The target is a Planctomycetota protein containing a DNA mimic DMP19 C-terminal domain, and the sequence here may cover just one domain.

Target sequence: MNDPSTIVAERFDRIVADMASNGCARPDDLAENDRTIYYIVSTRCEMDMGGFNSVFDQLLSESELEYLITCLNRLHATSLANAFSRAHEALRAVRFFDDNGGADNMISDFDRADGTGLLEAIEEELRAGEELWMLDSTLAVLP

Starting antibody Fv: VH: EVKLQESGGGLVQPGGSLKLSCATSGFTFSEYQMYWVRQTPEKRLEWVAYINHDSVFIYYPDTVKGRFTISRDNAKNTLYLQMSRLKSEDTAMYYCARHDKKYGVDYWGQGTTVTVSS VL: DIVLTQSPSSLSASLGDTITITCHASQNVKKSVSWYQQKPGNIPKLLIYKISKLYTGVPSRFSGSGSGTGFTLTISSLQPEDIATYYCQQVHFAELTFGGGTKLEIK

A model of the two together, with the target as the first chain:
């Protein structure tokens, strides 16, 4: 089966396995296209594990978020890049990353007065759109 | 009420196979990531398989990779674990476990016992 | 792979005591550290998630803390129903790691 999602998942698995076995301990050591796949797929996986908030609570530093936005723009995933850029702006507005890179902060500590989440509207846009799945066709053909 | 019920455990010889099932109810199964986690006779807890909501991400630890296969049927609200080439060190209580995005692993089934012995 | 080392492996305490259980990670872990209670003959139950947050229905005498490589579960005002084995757990992507457990007995 040449399904793009399967191709991307298998390539991601090889990237992670190579990082673990070959002493490539940091994503910065990856070739550019592997690094792009690493961050996009890791972000999808983390959204499965903990939702959109978890991407920032658990996975991405501020510089890694900036890199992800760059990757999304390079792939012409403009709506996704815009969503992550708006999330970045919201997190900066509450100074999320200022204390130890955000290590002591949880996004749920910044809920609005009415109880809605800081990033909730952006997360709903991402769920309503199908753009994350459409990236698999683009990622699957990266050299 | 969230319910997870495992079945399919039993006594099997080394090299044998078993298929575990986990029937779920009380939540929208197709929206949740799922695990199989086992507890050894020494009371150690070990994950053995992960599957996300739409079966795109599937992971195993090296100890079972190539021998175990996790799957799900979202229409039947059922999780499966196909175990092959079983070894004595696979003897354990096998739990079906739900992963919630907020809480992590928050519900465990009652477990089904797998015993691999000659 | 990340290894979680719990200390002590077993503990005996009196009703009303405050006790602490520690969990040491072999490398820095993020915020998804959980604690589970397994009473004799029962399944594990979630007590604490995200290091310090109480799961639904868990008494406030349970608390969690820590960061980096060191994490602590504290149980105050020990009750007879607290007899159990306690496990710390972390997740990295989808891979779960559990500590070896701490068996708590009331003397």

The site is mostly helical. Target D48 and M49 meet heavy Q33, Y50, N52, H99 and K101, while target V41, R44 and C45 lie against heavy F57. Light CDR-L1 reaches target D57 and Q58. Numbering runs sequentially along each chain, without an antibody scheme. All structures and binding outcomes here are predictions, with no experimental measurements behind them.

Round 1. When light K31R and light A94V are modeled, the complex is stabilized. In CDR-L1, light R31 keeps the lysine's contact with target M106 but gives up its hydrogen bonds to target D57, Q58, G102 and N105. In CDR-L3, light V94 rests against target M49, which alanine only grazed. Heavy Y59 gains a hydrogen bond to target D13, and light F93 moves from target S42 and L59 to C45. Better hydrophobic cover of the methionine may help, though neither swap is tested alone. Both carry forward as the current lead.

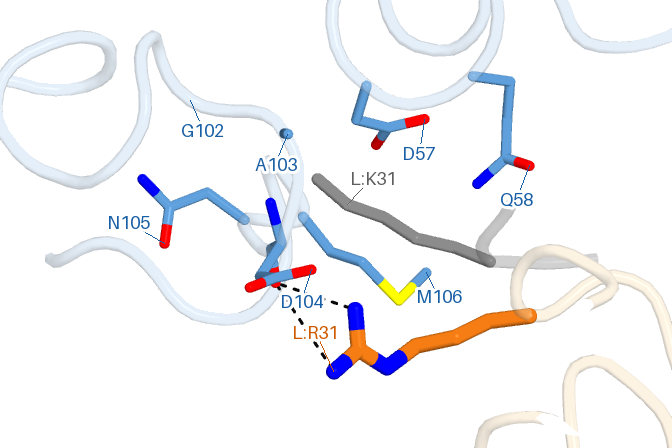
Light K31R near target D57, Q58 and M106, with the old side chain gray, the new one orange and target residues blue. The close-ups each come from a single predicted structure, whose polar contacts are dashed; the discussion ignores those that don't recur across predictions.

Round 2. Predicted outcome of heavy F57G with light F93Y: a much less stable complex than the current lead. Heavy F57, in CDR-H2, had covered target A9, V41, R44 and C45, with light F93 also on that cysteine. No reliable binding arrangement emerges, so the new contacts are unknown. Glycine removes an entire ring and tyrosine adds a polar hydroxyl, and either could spoil the packing. Both swaps are dropped.

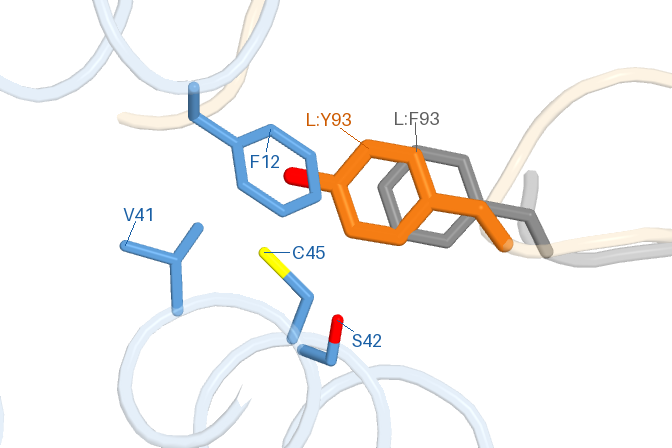
Light F93Y beside target F12, V41, S42 and C45.

Round 3. Heavy V56Y with light V29I produces tighter predicted binding than the current lead. In CDR-H2, heavy V56 touched only target S5. Tyrosine keeps that contact, extends to target R44 and D136, and hydrogen-bonds to the aspartate, so its reach and polar tip plausibly suit this spot. Light position 29 makes no lasting target contact before or after, but nearby light K30 gains a hydrogen bond to the target D57 backbone, and light R31 a salt bridge to its side chain. Either swap could contribute, and both join the current lead.

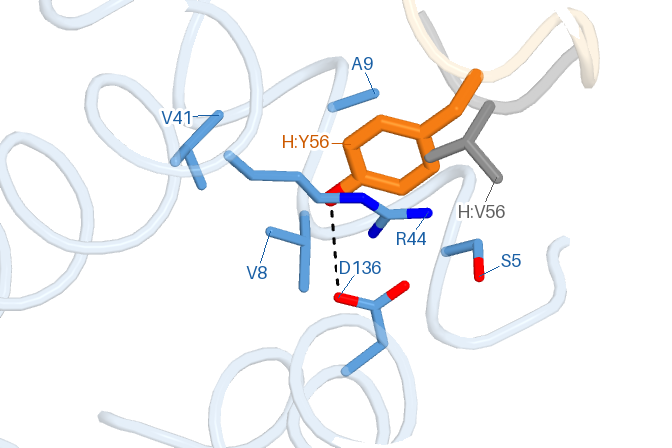
Heavy V56Y beside target S5, R44 and D136.

Round 4. When heavy Y50F and heavy Y59P are modeled, the complex is strongly destabilized. These CDR-H2 tyrosines had, respectively, leaned on target M49 and hydrogen-bonded to target D13. The variant cannot be placed with confidence. Proline cannot supply that bond and may distort the backbone, though the hydroxyl missing from heavy F50 could also matter. The current lead stands.

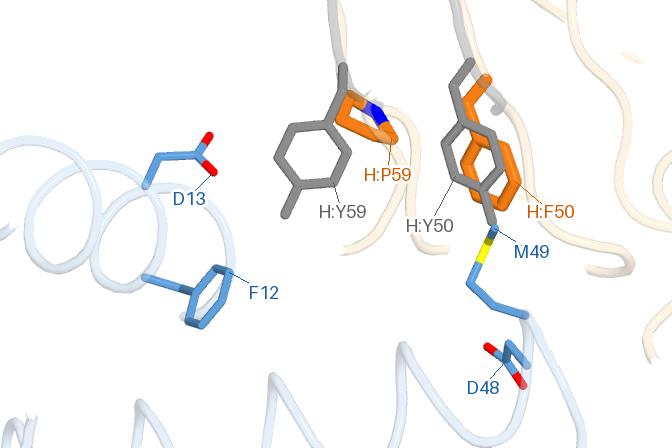
Heavy Y50F and Y59P with target F12, D13, D48 and M49.

Round 5. Computed outcome of heavy H53N with heavy D54L: a large loss of complex stability. In CDR-H2, heavy H53 had hydrogen-bonded to target D48, and heavy D54 had paired with the positive charge of target R44. Neither replacement holds a steady contact. Heavy Q33 also loses its backbone bond to target D48, and light R31 switches from target D57 to E46. The lost polar pairings probably explain the drop, and neither swap is kept.

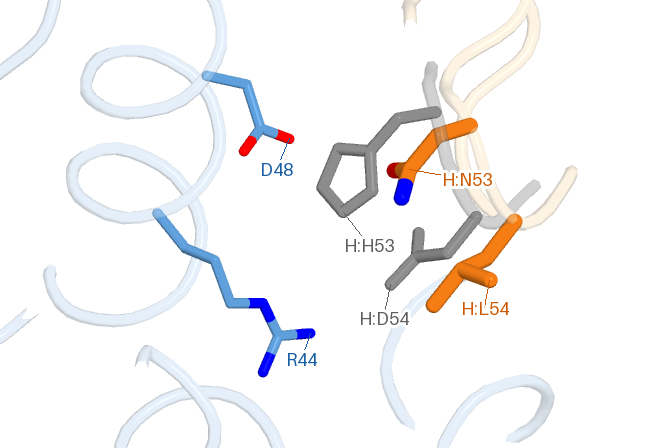
Heavy H53N and D54L with target R44 and D48.

Round 6. Heavy N52W with heavy Y59L produces far looser predicted binding than the current lead. The original side chains hydrogen-bonded to target D48 and D13, respectively, and the new model is too uncertain to read. Tryptophan may be too bulky for the asparagine's place, while leucine has no polar group to offer. Both are discarded.

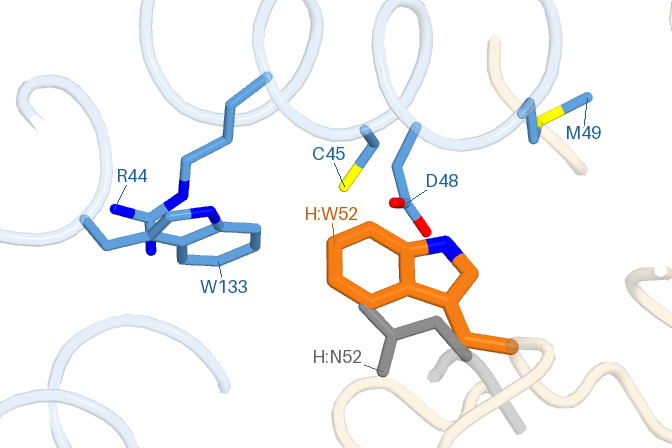
Heavy N52W near target R44, C45, D48 and M49.

Round 7. Modeling heavy Y56E and heavy Y59R greatly destabilizes the complex. Heavy E56 merely brushes target W133, abandoning the tyrosine's contacts with target S5, R44 and D136. Heavy R59 turns the hydrogen bond to target D13 into a salt bridge, but the antibody shifts, and heavy N52 and H53 lose their bonds to target D48. The new charge pair apparently cannot offset these losses. The current lead is unchanged.

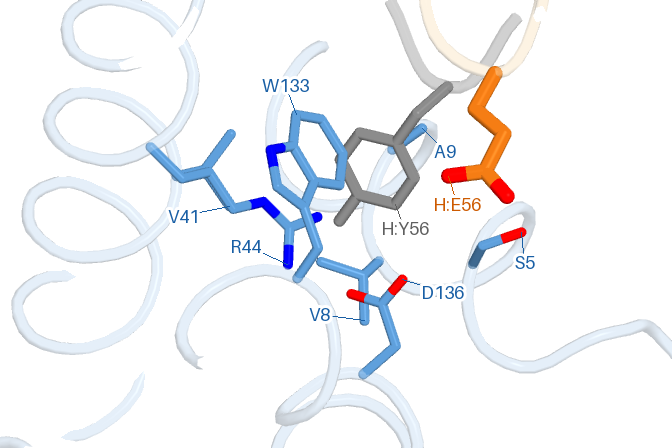
Heavy Y56E among target S5, R44, W133 and D136.

Round 8. Predicted outcome of heavy Q33E with heavy Y56M: a far less stable complex. In CDR-H1, heavy Q33 had hydrogen-bonded to the target D48 backbone. Glutamate stays against that aspartate but cannot donate the bond, and the like charges probably repel. Heavy M56 trades the tyrosine's contacts for target W133. The links from heavy H53 to target D48 and light R31 to target D57 also go. Neither swap carries forward.

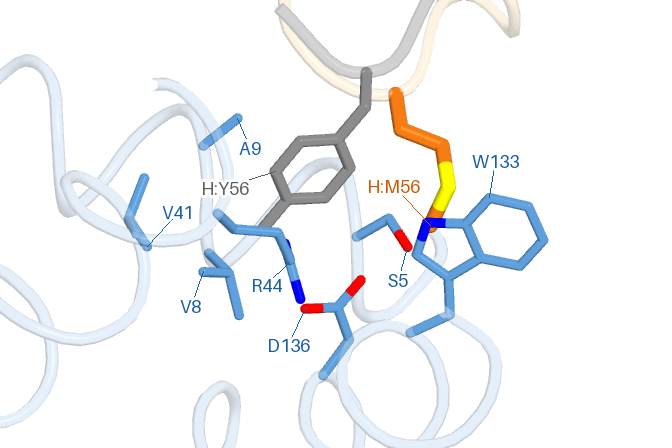
Heavy Y56M among target S5, R44, W133 and D136.

Round 9. Heavy Y50D with light F93I gives much looser computed binding than the current lead. The original rings lay against target M49 and against target F12 and C45, respectively. No dependable pose is found. A charge beside methionine and a smaller, branched substitute for phenylalanine could each weaken hydrophobic packing. Both are dropped.

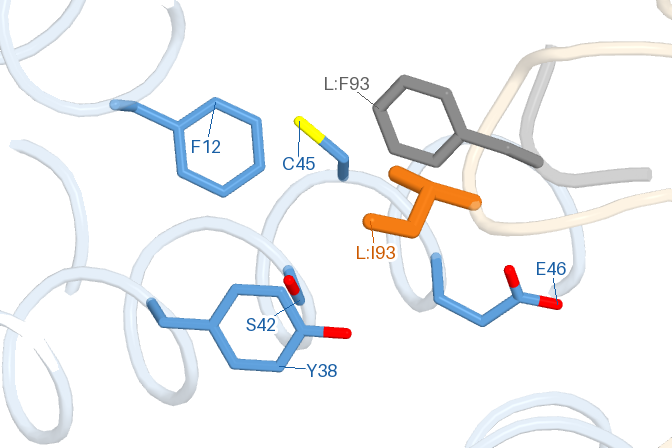
Light F93I near target F12, S42 and C45.

Round 10. When heavy F57L and light F93E are modeled, the complex is severely destabilized. Both rings had met target C45, with heavy F57 also on target V41 and R44, and light F93 on target F12. The new placement is unresolved. Leucine may cover too little surface, and glutamate seems ill suited to a nonpolar patch. The current lead stays.

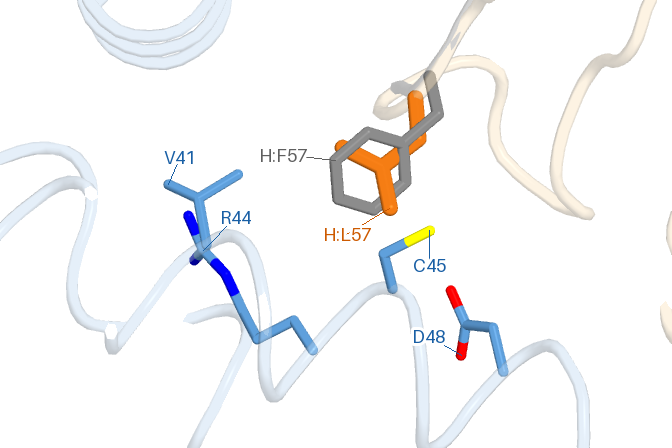
Heavy F57L beside target V41, R44, C45 and D48.

Round 11. Modeled outcome of heavy Q33R with light K30I: a sharply destabilized complex. Heavy Q33 had bonded to the backbone of target D48, and light K30 to that of target D57. Without a trustworthy structure the cause is a guess, but arginine may crowd the site, and isoleucine's side chain cannot hydrogen-bond. Neither is retained.

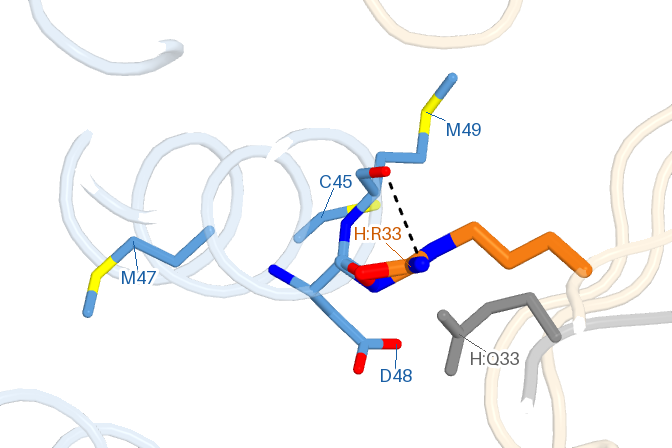
Heavy Q33R beside target C45, M47, D48 and M49.

Round 12. Heavy Y59N with heavy K101L produces far weaker predicted binding than the current lead. The shorter heavy N59 scarcely reaches target D13, the tyrosine's hydrogen-bond partner. In CDR-H3, heavy L101 keeps the lysine's contacts with target D48 and G50 and adds M49, but removes a positive charge from an acidic neighborhood. The antibody shifts: heavy K65 pairs with target D13, while heavy H53 and Y56 lose their bonds to target D48 and D136. Those losses seem to outweigh the added packing, and both swaps are set aside.

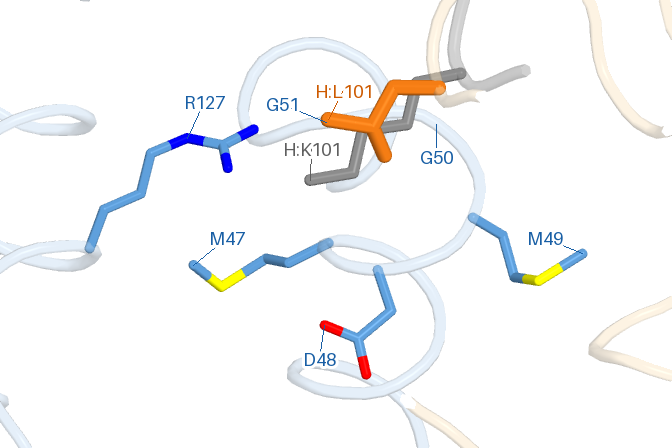
Heavy K101L near target D48, M49 and G50.

Round 13. Modeling heavy Y50S and heavy Y59L leaves the complex much less stable. Its geometry is too uncertain to assign contacts. Serine probably leaves a gap where the ring met target M49, and leucine cannot replace the hydrogen bond to target D13. The current lead holds.

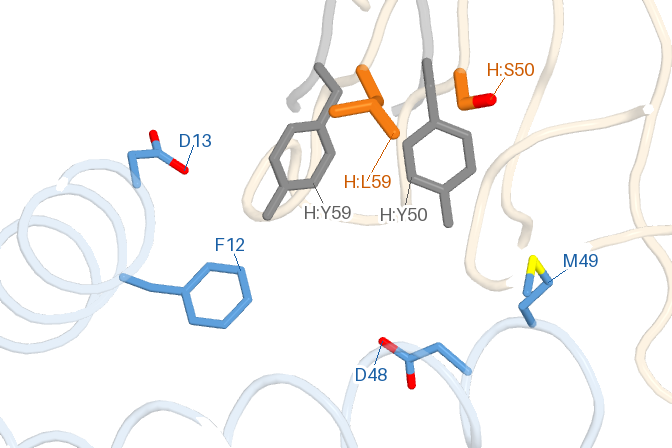
Heavy Y59L and Y50S with target F12, D13, D48 and M49.

Round 14. Predicted outcome of heavy Y59F with heavy K101N: a less stable complex. Heavy F59 loses the bond to target D13 and settles against target F12 and C45. Heavy N101 keeps target G50 but lets go of D48, as does the hydrogen bond from heavy H53. Light R31 exchanges its salt bridge with target D57 for one with E46. Keeping a ring may explain why this drop is smaller than in other rounds altering heavy Y59, though the accompanying swaps differ. Neither change is kept.

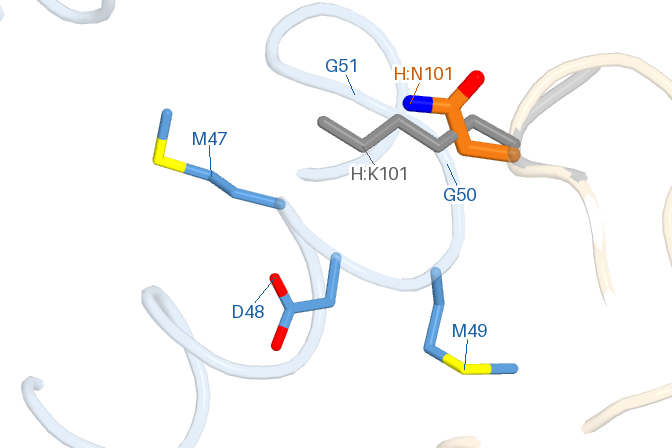
Heavy K101N near target D48, M49 and G50.

Round 15. Heavy Q33L with light V91M produces looser predicted binding than the current lead. Heavy L33 lies against target D48 and M49 but lacks the glutamine's bond to the backbone. In CDR-L3, light M91 presses on target M49, which valine hardly reached. Light K30 gains contacts, while heavy H53 loses its bond to target D48 and light R31 its salt bridge to target D57. More hydrophobic contact appears not to repay the polar losses, and both swaps are dropped.

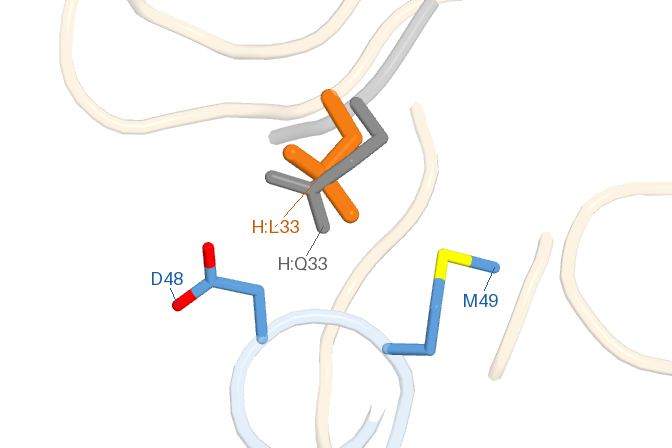
Heavy Q33L beside target D48 and M49.

The best design overall is the lead from round 3, carrying heavy V56Y and light V29I, K31R and A94V. Its predicted binding is far better than that of the starting antibody.

Final sequence: VH: EVKLQESGGGLVQPGGSLKLSCATSGFTFSEYQMYWVRQTPEKRLEWVAYINHDSYFIYYPDTVKGRFTISRDNAKNTLYLQMSRLKSEDTAMYYCARHDKKYGVDYWGQGTTVTVSS VL: DIVLTQSPSSLSASLGDTITITCHASQNIKRSVSWYQQKPGNIPKLLIYKISKLYTGVPSRFSGSGSGTGFTLTISSLQPEDIATYYCQQVHFVELTFGGGTKLEIK

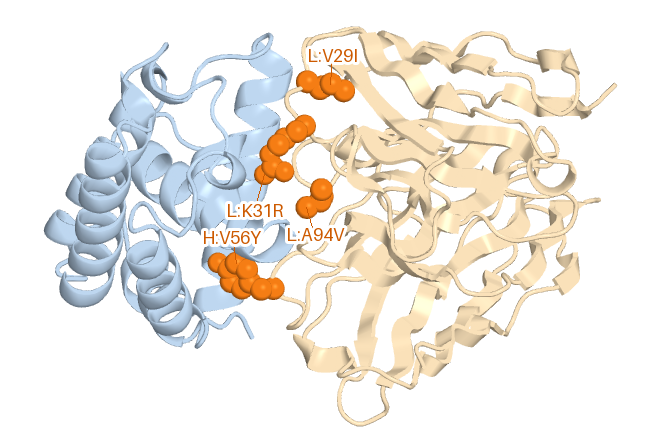
The whole final complex, with the target pale blue, the antibody pale orange and side chains that differ from the start as orange spheres.

The predictions favor a binder that surrounds target D48 with hydrogen-bond donors, here heavy Q33, N52 and H53, with positive heavy K101 nearby. Target M49 takes packing from heavy Y50, heavy H99 and light V94, while the patch around target C45 takes aromatic rings at heavy 57 and light 93. Farther out, the favored design has tyrosines at heavy 56 and 59 to reach target D136 and D13, an acid at heavy 54 for target R44, and basic side chains at light 30 and 31 for target D57.

Because every swap is tested in a pair, these preferences are inferences at any single position. With that limit, the models argue against placing an acid beside target D48, shrinking or charging the interface rings, and trading hydrogen bonds for extra hydrophobic contact.